# A nanobody against a DUF3024 protein from Aliivibrio

A tryptophan sits one residue from the end of the target sequence, that of a DUF3024 domain-containing protein from Aliivibrio. It shares the binding site with a loop bearing two prolines, a short helix, and a strand carrying a glutamate and an arginine.

Target sequence: MAFSEFELKRYGKVIEDFLVVHRPPIELRVQVDISYRIDGQSIEIFELRPVWNDPTKITECSIAKATYVKSKNEWKIYWMKSDFKWHSYEPVQSVKELSSFTETVAADEYSCFWG

Starting nanobody: DVQLVESGGGLVQAGGSLRVSCAASGRTFNKYSYGWFRQAPGKEREFVAAIRAKSGDTYYADSVKGRFTISRDSAKNTVYLQMNSLKPEDTAVYYCAAAKKKGPLALFVVEGYDYWGQGTQVTVSS

Modelled complex:
């Protein structure tokens, strides 16, 4: 299932507002940046990291994912562990608003998302 | 908590090289990202270089990129800043700083770091 055009714009705005606050200064974005993608009913935040030996190539490093559960009208939160798999974010497994997801990722209270 | 002590500062001629060190003591060296900042007289503390806890990725201010290298040695609990092709403009007190895992913006600003050393003076003469 995929989001409607209106949902894409609404949710995209929430994530874009998060990015405005959390992206590096423009001059440093060539060294690391943050972006997002929407895939199905999931929104993933990831870092853009240049490949060590080829700065024209960029690696996407998964940080956090929110998956909308329509039956419960809530967002389930996931994080990427060192095993390169998505795991439920046990401290806050779900939130009602997408903005609560971005606040949770920004706070990173348990040092799980970034790094 | 981590305690940070810088060393290796001194007087060097322009074009020369110097390595400053940051000894980290306390718990869990590998759980912190580390940064080097510098402060010249009358100026604000500015970002120089950072190395991330998890990935080990390194980042540099434009003014030092290609000349400075940040690294770390987990066996010695030490962070290094190798400074090559030094210029008089590099004259400053150099501070080591540590932070728990942080998003990219936090690595480049003073407010992103939780623990600070006392600093070591680097003076580059013409």
């Amino acid at each position: 299932m995929a989001f409607s055009e209106f949902e894409l714009k609404r949710y995209g705005k929430v994530i874009e507002d998060f990015l405005v606050v959390h992206r590096p200064p423009i001059e440093l974005r060539v060294q690391v940046d943050i972006s997002y993608r929407i895939d199905g009913q999931s929104i993933e935040i990831f870092e853009l990291r240049p490949v060590w030996n080829d700065p024209t190539k960029i690696t996407e490093c998964s940080i956090a994912k929110a998956t909308y559960v329509k039956s419960k009208n809530e967002w389930k939160i996931y994080w990427m562990k060192s095993d390169f798999k998505w795991h439920s974010y046990e401290p806050v497994q779900s939130v009602k608003e997408l903005s609560s997801f971005t606040e949770t990722v920004a706070a990173d209270e348990y040092s799980c998302f970034w790094g | 908590d981590v305690q940070l002590v810088e060393s290796g500062g001194g007087l060097v001629q322009a074009g020369g090289s110097l390595r400053v060190s940051c000894a980290a003591s306390g718990r869990t060296f590998n759980k912190y990202s580390y940064g080097w900042f510098r402060q010249a007289p009358g100026k604000e503390r500015e970002f120089v270089a950072a190395i991330r806890a998890k990935s080990g990725d390194t980042y540099y201010a434009d003014s030092v990129k290609g000349r400075f290298t940040i690294s770390r040695d987990s066996a010695k609990n030490t962070v290094y800043l190798q400074m090559n092709s030094l210029k008089p403009e590099d004259t400053a007190v150099y501070y080591c700083a540590a932070a728990k895992k942080k998003g990219p913006l936090a690595l480049f600003v003073v407010e992103g770091y939780d623990y600070w050393g006392q600093g070591t003076q680097v003076t580059v003469s013409s």

Residues are numbered sequentially along each chain, not by an antibody scheme. At the outset, the binder's CDR2 loop faces target Gln31, Val32, Glu47 and Gly115, while its CDR3 loop reaches from target Pro24 and Pro25 across to Trp114. All structures and effects on binding described here come from calculation, not experiment.

## Around the target's C-terminus

The first step, R52L, greatly reduces predicted binding. In CDR2, Arg52 forms a salt bridge with target Glu47 and rests against Gly115, although it also lies near the like charge of target Arg49. Leucine keeps only the Gly115 contact, which suggests that the salt bridge is worth more than any relief from repulsion.

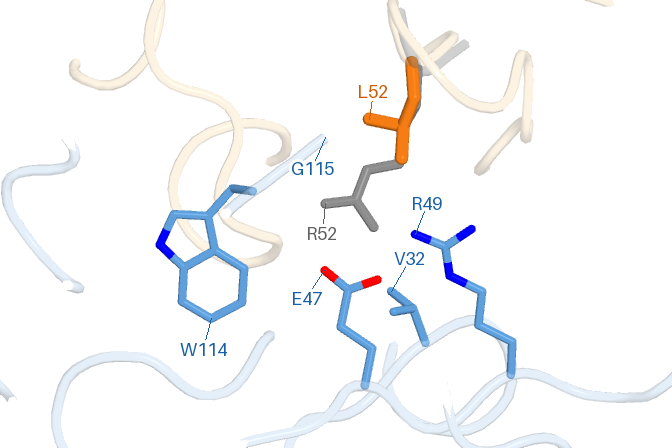
R52L is shown with the old side chain in gray, the new one in orange, and target Val32, Glu47, Arg49, Trp114 and Gly115 in blue. Here and below, any dashes link polar atoms that lie close in one sampled model; some don't hold up in repeat predictions, and the text doesn't count them.

With K102F, in CDR3, predicted binding is essentially unchanged. The lysine only grazes target Trp114 and Gly115, whereas phenylalanine lies against both. The binder's neighbouring Lys101 loses those same contacts, so gain and loss may cancel. The starting design stays in place.

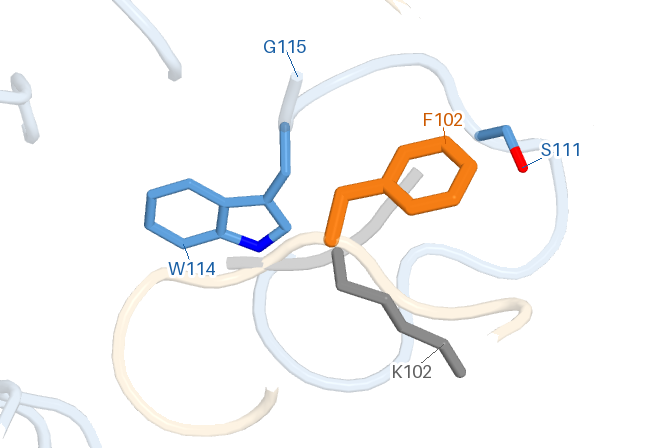
K102F is shown beside target Ser111, Trp114 and Gly115.

## CDR2 and its neighbours

The pair T58S+Y59N is predicted to be very harmful. Serine gives up the threonine's faint contact with target Gln31, and asparagine trades the tyrosine's packing against Gln31 and Val32 for a hydrogen bond to Gln31. Loss of the broad aromatic surface is the likelier cause, but this step does not separate the two replacements.

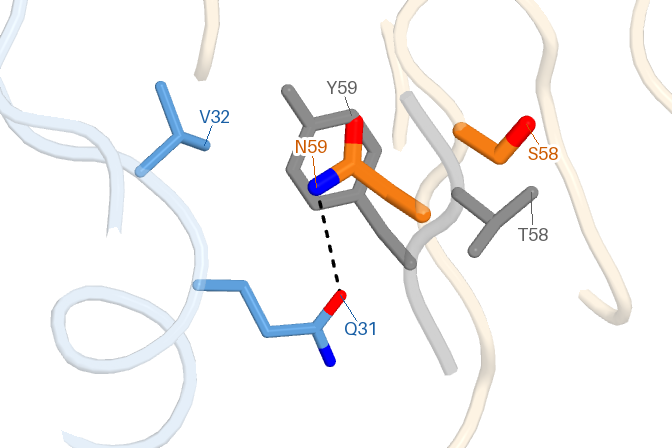
T58S+Y59N is shown with target Gln31 and Val32.

The replacement K54G improves predicted binding. Binder Lys54 touches target Gly115 and shares a backbone hydrogen bond with it, while glycine makes no lasting contact. Elsewhere, framework Phe47 comes to rest on target Leu28, and binder Lys101 leaves Gly115. These contacts do not readily explain the gain, though glycine may let the loop settle with less strain. K54G is carried forward in the best design so far.

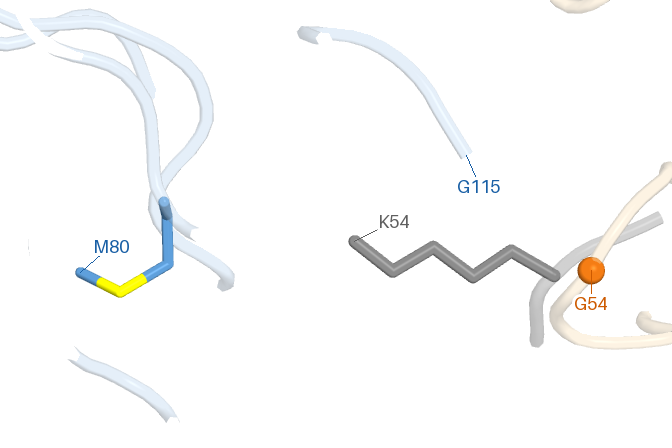
K54G is shown near target Met80 and Gly115.

Predicted binding falls sharply with R52N+K101E. The pair removes the arginine that bridges to target Glu47 and reverses the charge of a CDR3 residue lying against target Trp114. The variant cannot be placed reliably on the target, so its contacts are unknown, and neither replacement can be blamed alone.

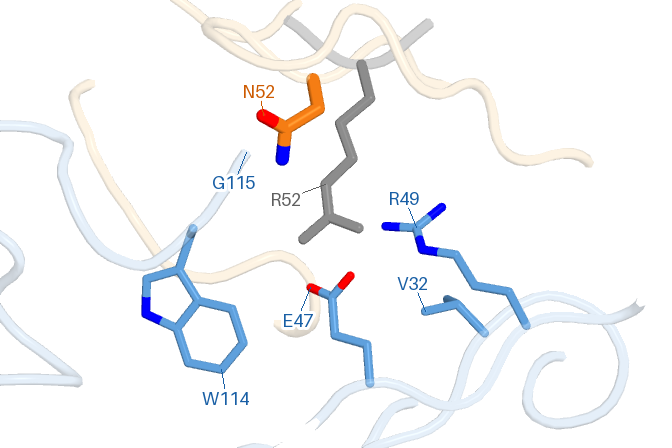
R52N is shown with target Val32, Glu47, Arg49, Trp114 and Gly115.

## CDR3 beside target His22

L105P is predicted to be harmful. Binder Leu105 covers target His22, Pro24 and Pro25, but proline reaches only His22, and the adjacent binder Pro104 also loses touch with Pro24. A short ring tied back to the main chain probably cannot span this stretch of the target.

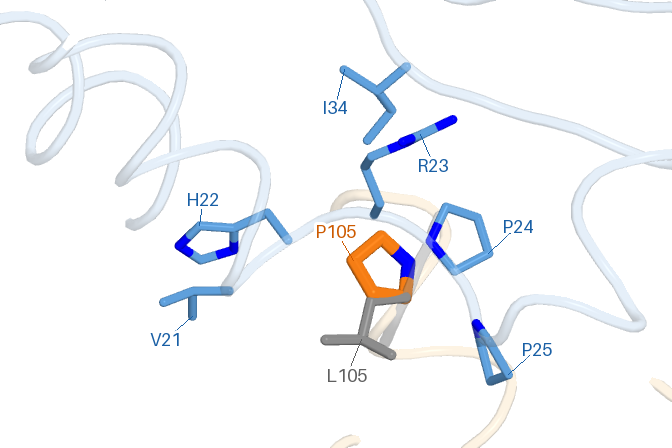
L105P is shown against target Val21 through Pro25 and Ile34.

G103T leaves predicted binding about where it was. Where glycine merely brushes target Trp114, threonine contacts both Trp114 and His22, and binder Leu105 gains a backbone hydrogen bond with His22. The added contacts bring no evident benefit, and the replacement is not kept.

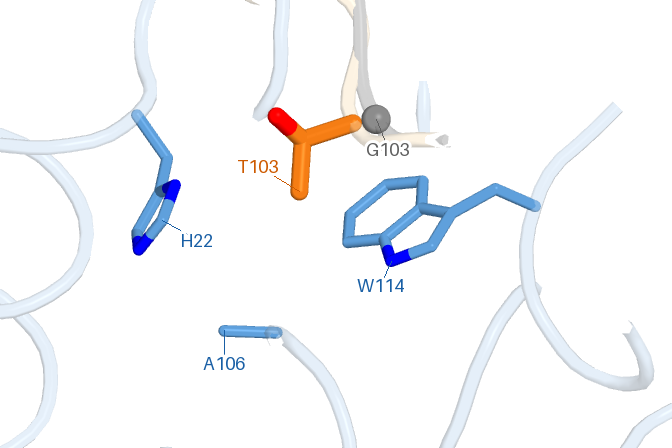
G103T is shown with target His22, Ala106 and Trp114.

## The start of CDR2

A53Y is predicted to be harmless, but offers no gain and is set aside. Neither alanine nor tyrosine makes a persistent contact with the target, so the larger side chain apparently finds room without finding a partner.

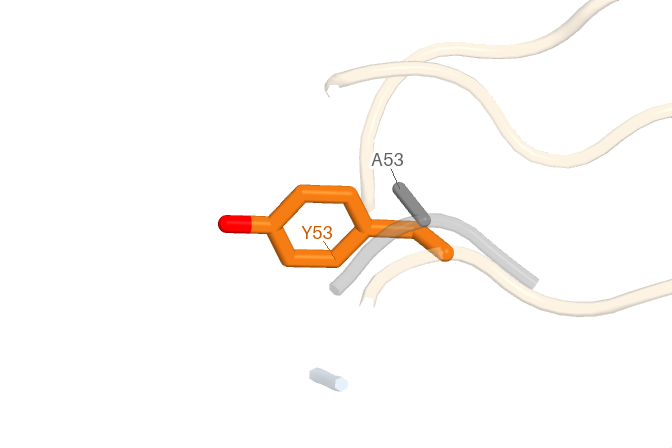
A53Y is shown with no target residue close enough to be drawn.

With R52Y, predicted binding is greatly reduced. Tyrosine still touches target Gly115, and it both lies against Glu47 and hydrogen-bonds to it. Being neutral, however, it cannot form the arginine's salt bridge. Together with the leucine result, this points to a need for positive charge opposite Glu47.

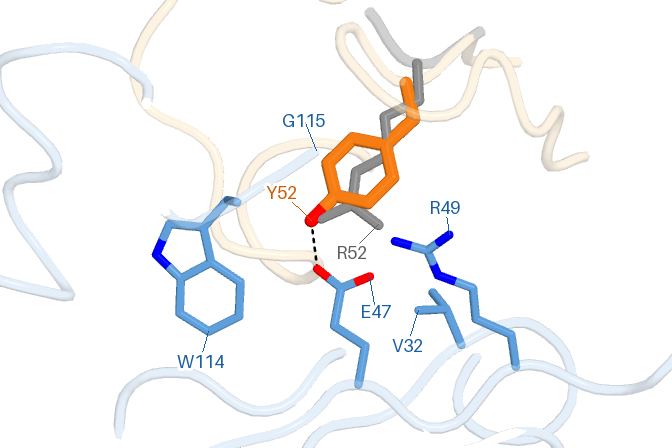
R52Y is shown among target Val32, Glu47, Arg49, Trp114 and Gly115.

## The target's proline loop

The CDR3 replacement F108P is predicted to do severe harm. Binder Phe108 spreads over a nonpolar patch formed by target Pro24, Pro25, Leu28 and Val32, of which proline retains only Pro25 and Leu28. Binder Phe47 also loses Leu28, and binder Leu105 loses both prolines. The aromatic ring seems to support its neighbours' packing as well as supplying its own, although proline may also distort the backbone.

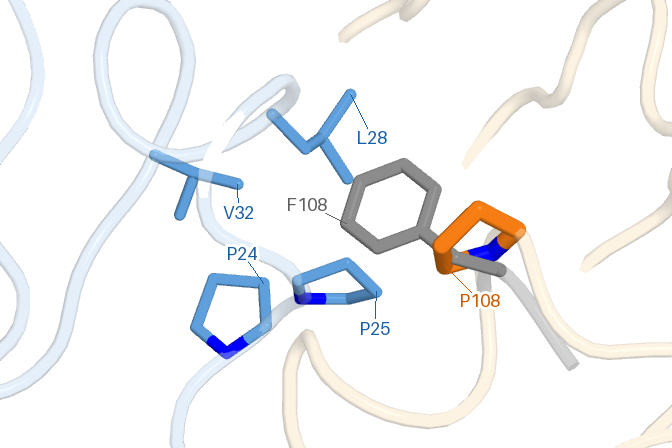
F108P is shown over target Pro24, Pro25, Leu28 and Val32.

L105R is predicted to be helpful. Arginine keeps the leucine's contacts with target His22 and Pro24, exchanges Pro25 for Arg23, and hydrogen-bonds to the backbone of Val21 and Arg23. A target helix ends here, and such ends often expose carbonyl oxygens. A long side chain tipped with hydrogen-bond donors plausibly suits that setting. L105R joins K54G in the best design so far.

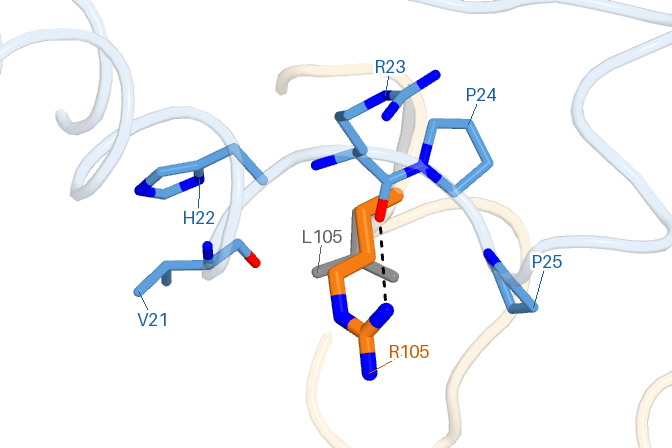
L105R is shown alongside target Val21, His22, Arg23, Pro24 and Pro25.

## Around target Val32 and Arg49

Y59R reduces predicted binding by a wide margin. Like the tyrosine, arginine lies against target Gln31 and Val32, and it adds a hydrogen bond to the Gln31 backbone. It also brings a positive charge close to target Arg49, while binder Phe47 loses contact with Leu28. Repulsion and the missing ring may both contribute, and a new salt bridge from binder Asp57 to Arg49 does not compensate.

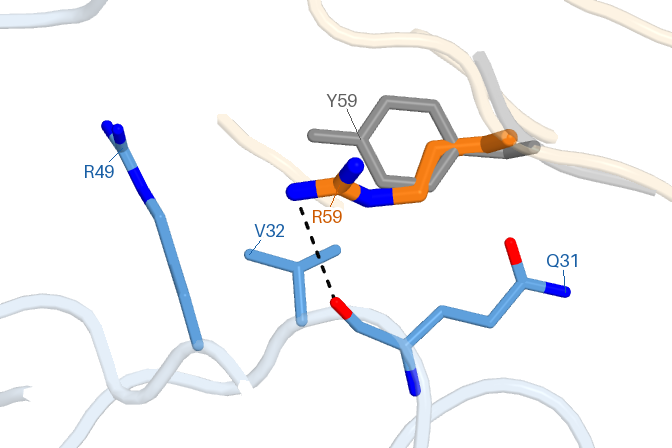
Y59R is shown with target Gln31, Val32 and Arg49.

The combination Y59K+F108Q is predicted to be highly damaging. Both original rings touch target Val32, and both give way to flexible polar side chains. No dependable binding geometry emerges for this variant. The result fits a need for aromatic packing here, without showing how much each replacement costs.

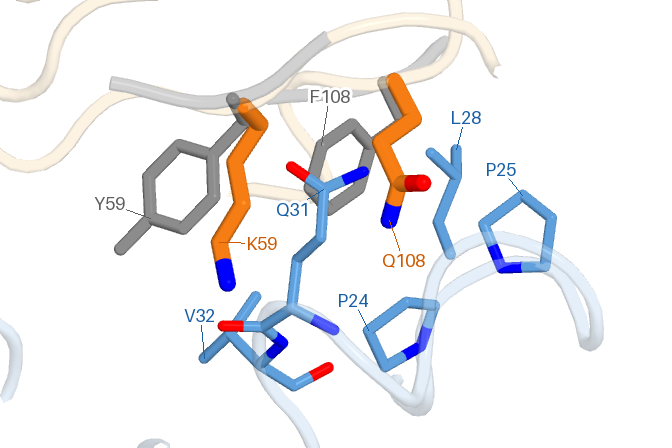
Y59K+F108Q is laid onto the earlier design's pose, with target Pro24, Pro25, Leu28, Gln31 and Val32.

With D57M+F108L, predicted binding is reduced. In CDR2, methionine settles against target Arg49, which the aspartate hardly reaches, but it has no charge to pair with it. Leucine preserves the phenylalanine's contacts with target Pro24, Pro25 and Leu28, yet misses Val32. Either the lost charge or the smaller nonpolar surface could be responsible.

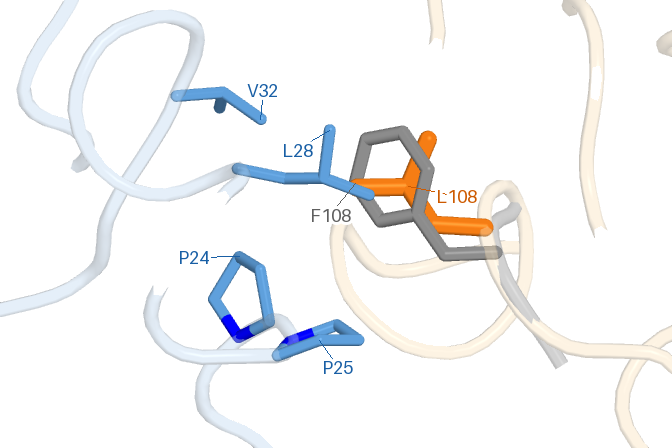
F108L is shown over target Pro24, Pro25, Leu28 and Val32.

## CDR3 against target Trp114

K102N+G103T improves predicted binding and is carried forward. The original lysine and glycine only skim target Trp114, whereas asparagine and threonine both sit against it. Binder Asp57 gains a salt bridge with target Arg49, and binder Arg52 gains contact with Gly115. Binder Arg105 loses its hydrogen bond to Arg23 but forms one, backbone to backbone, with target His22. G103T alone made little difference in the earlier design with Leu105, so the benefit may come from the asparagine, from the pair, or from their interplay with Arg105.

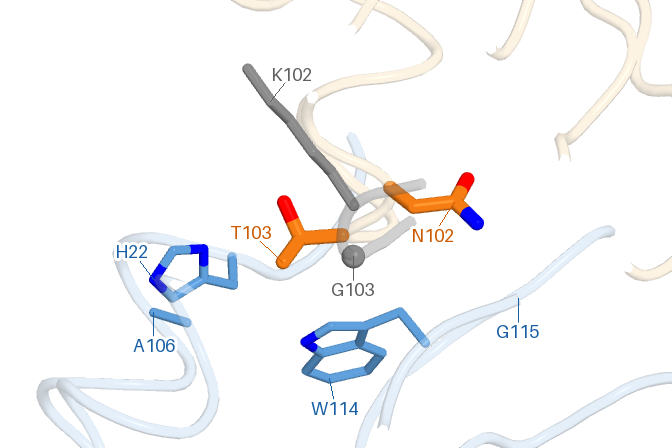
K102N+G103T is shown with target His22, Ala106, Trp114 and Gly115.

## The interface as a whole

The best design overall carries K54G+K102N+G103T+L105R. Its predicted binding is greatly improved over the start, and its interface is modelled with confidence.

Final nanobody: DVQLVESGGGLVQAGGSLRVSCAASGRTFNKYSYGWFRQAPGKEREFVAAIRAGSGDTYYADSVKGRFTISRDSAKNTVYLQMNSLKPEDTAVYYCAAAKKNTPRALFVVEGYDYWGQGTQVTVSS

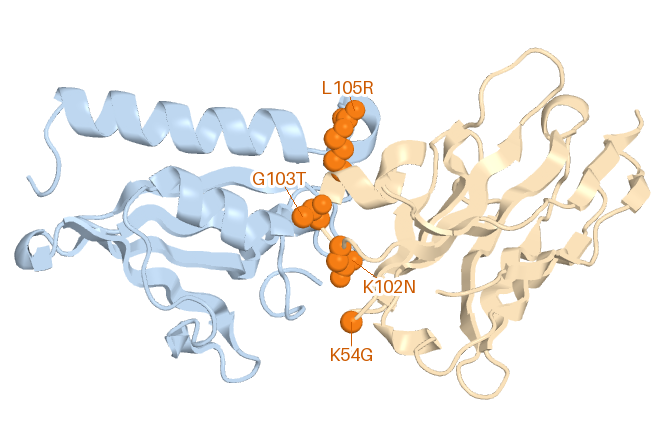
The final complex is shown with the target in pale blue, the binder in pale orange, and the side chains that differ from the start as orange spheres.

The predictions favor a binder with aromatic rings at positions 59 and 108, covering target Gln31, Val32, Leu28 and the two prolines. Binder Pro104, never itself replaced, fits among target Pro24, Val32, Ile34, Glu47 and Trp114. Around this core, they favor arginine at binder position 52 to pair with target Glu47, and arginine at 105 to pack along the proline loop and reach its backbone. Glycine is preferred to lysine at 54, asparagine and threonine together suit 102 and 103 beside target Trp114, and aspartate at 57 offers target Arg49 a partner.

The same predictions argue against removing the charge at binder position 52, putting proline at 105 or 108, or trading the rings at 59 and 108 for smaller, polar or positively charged side chains.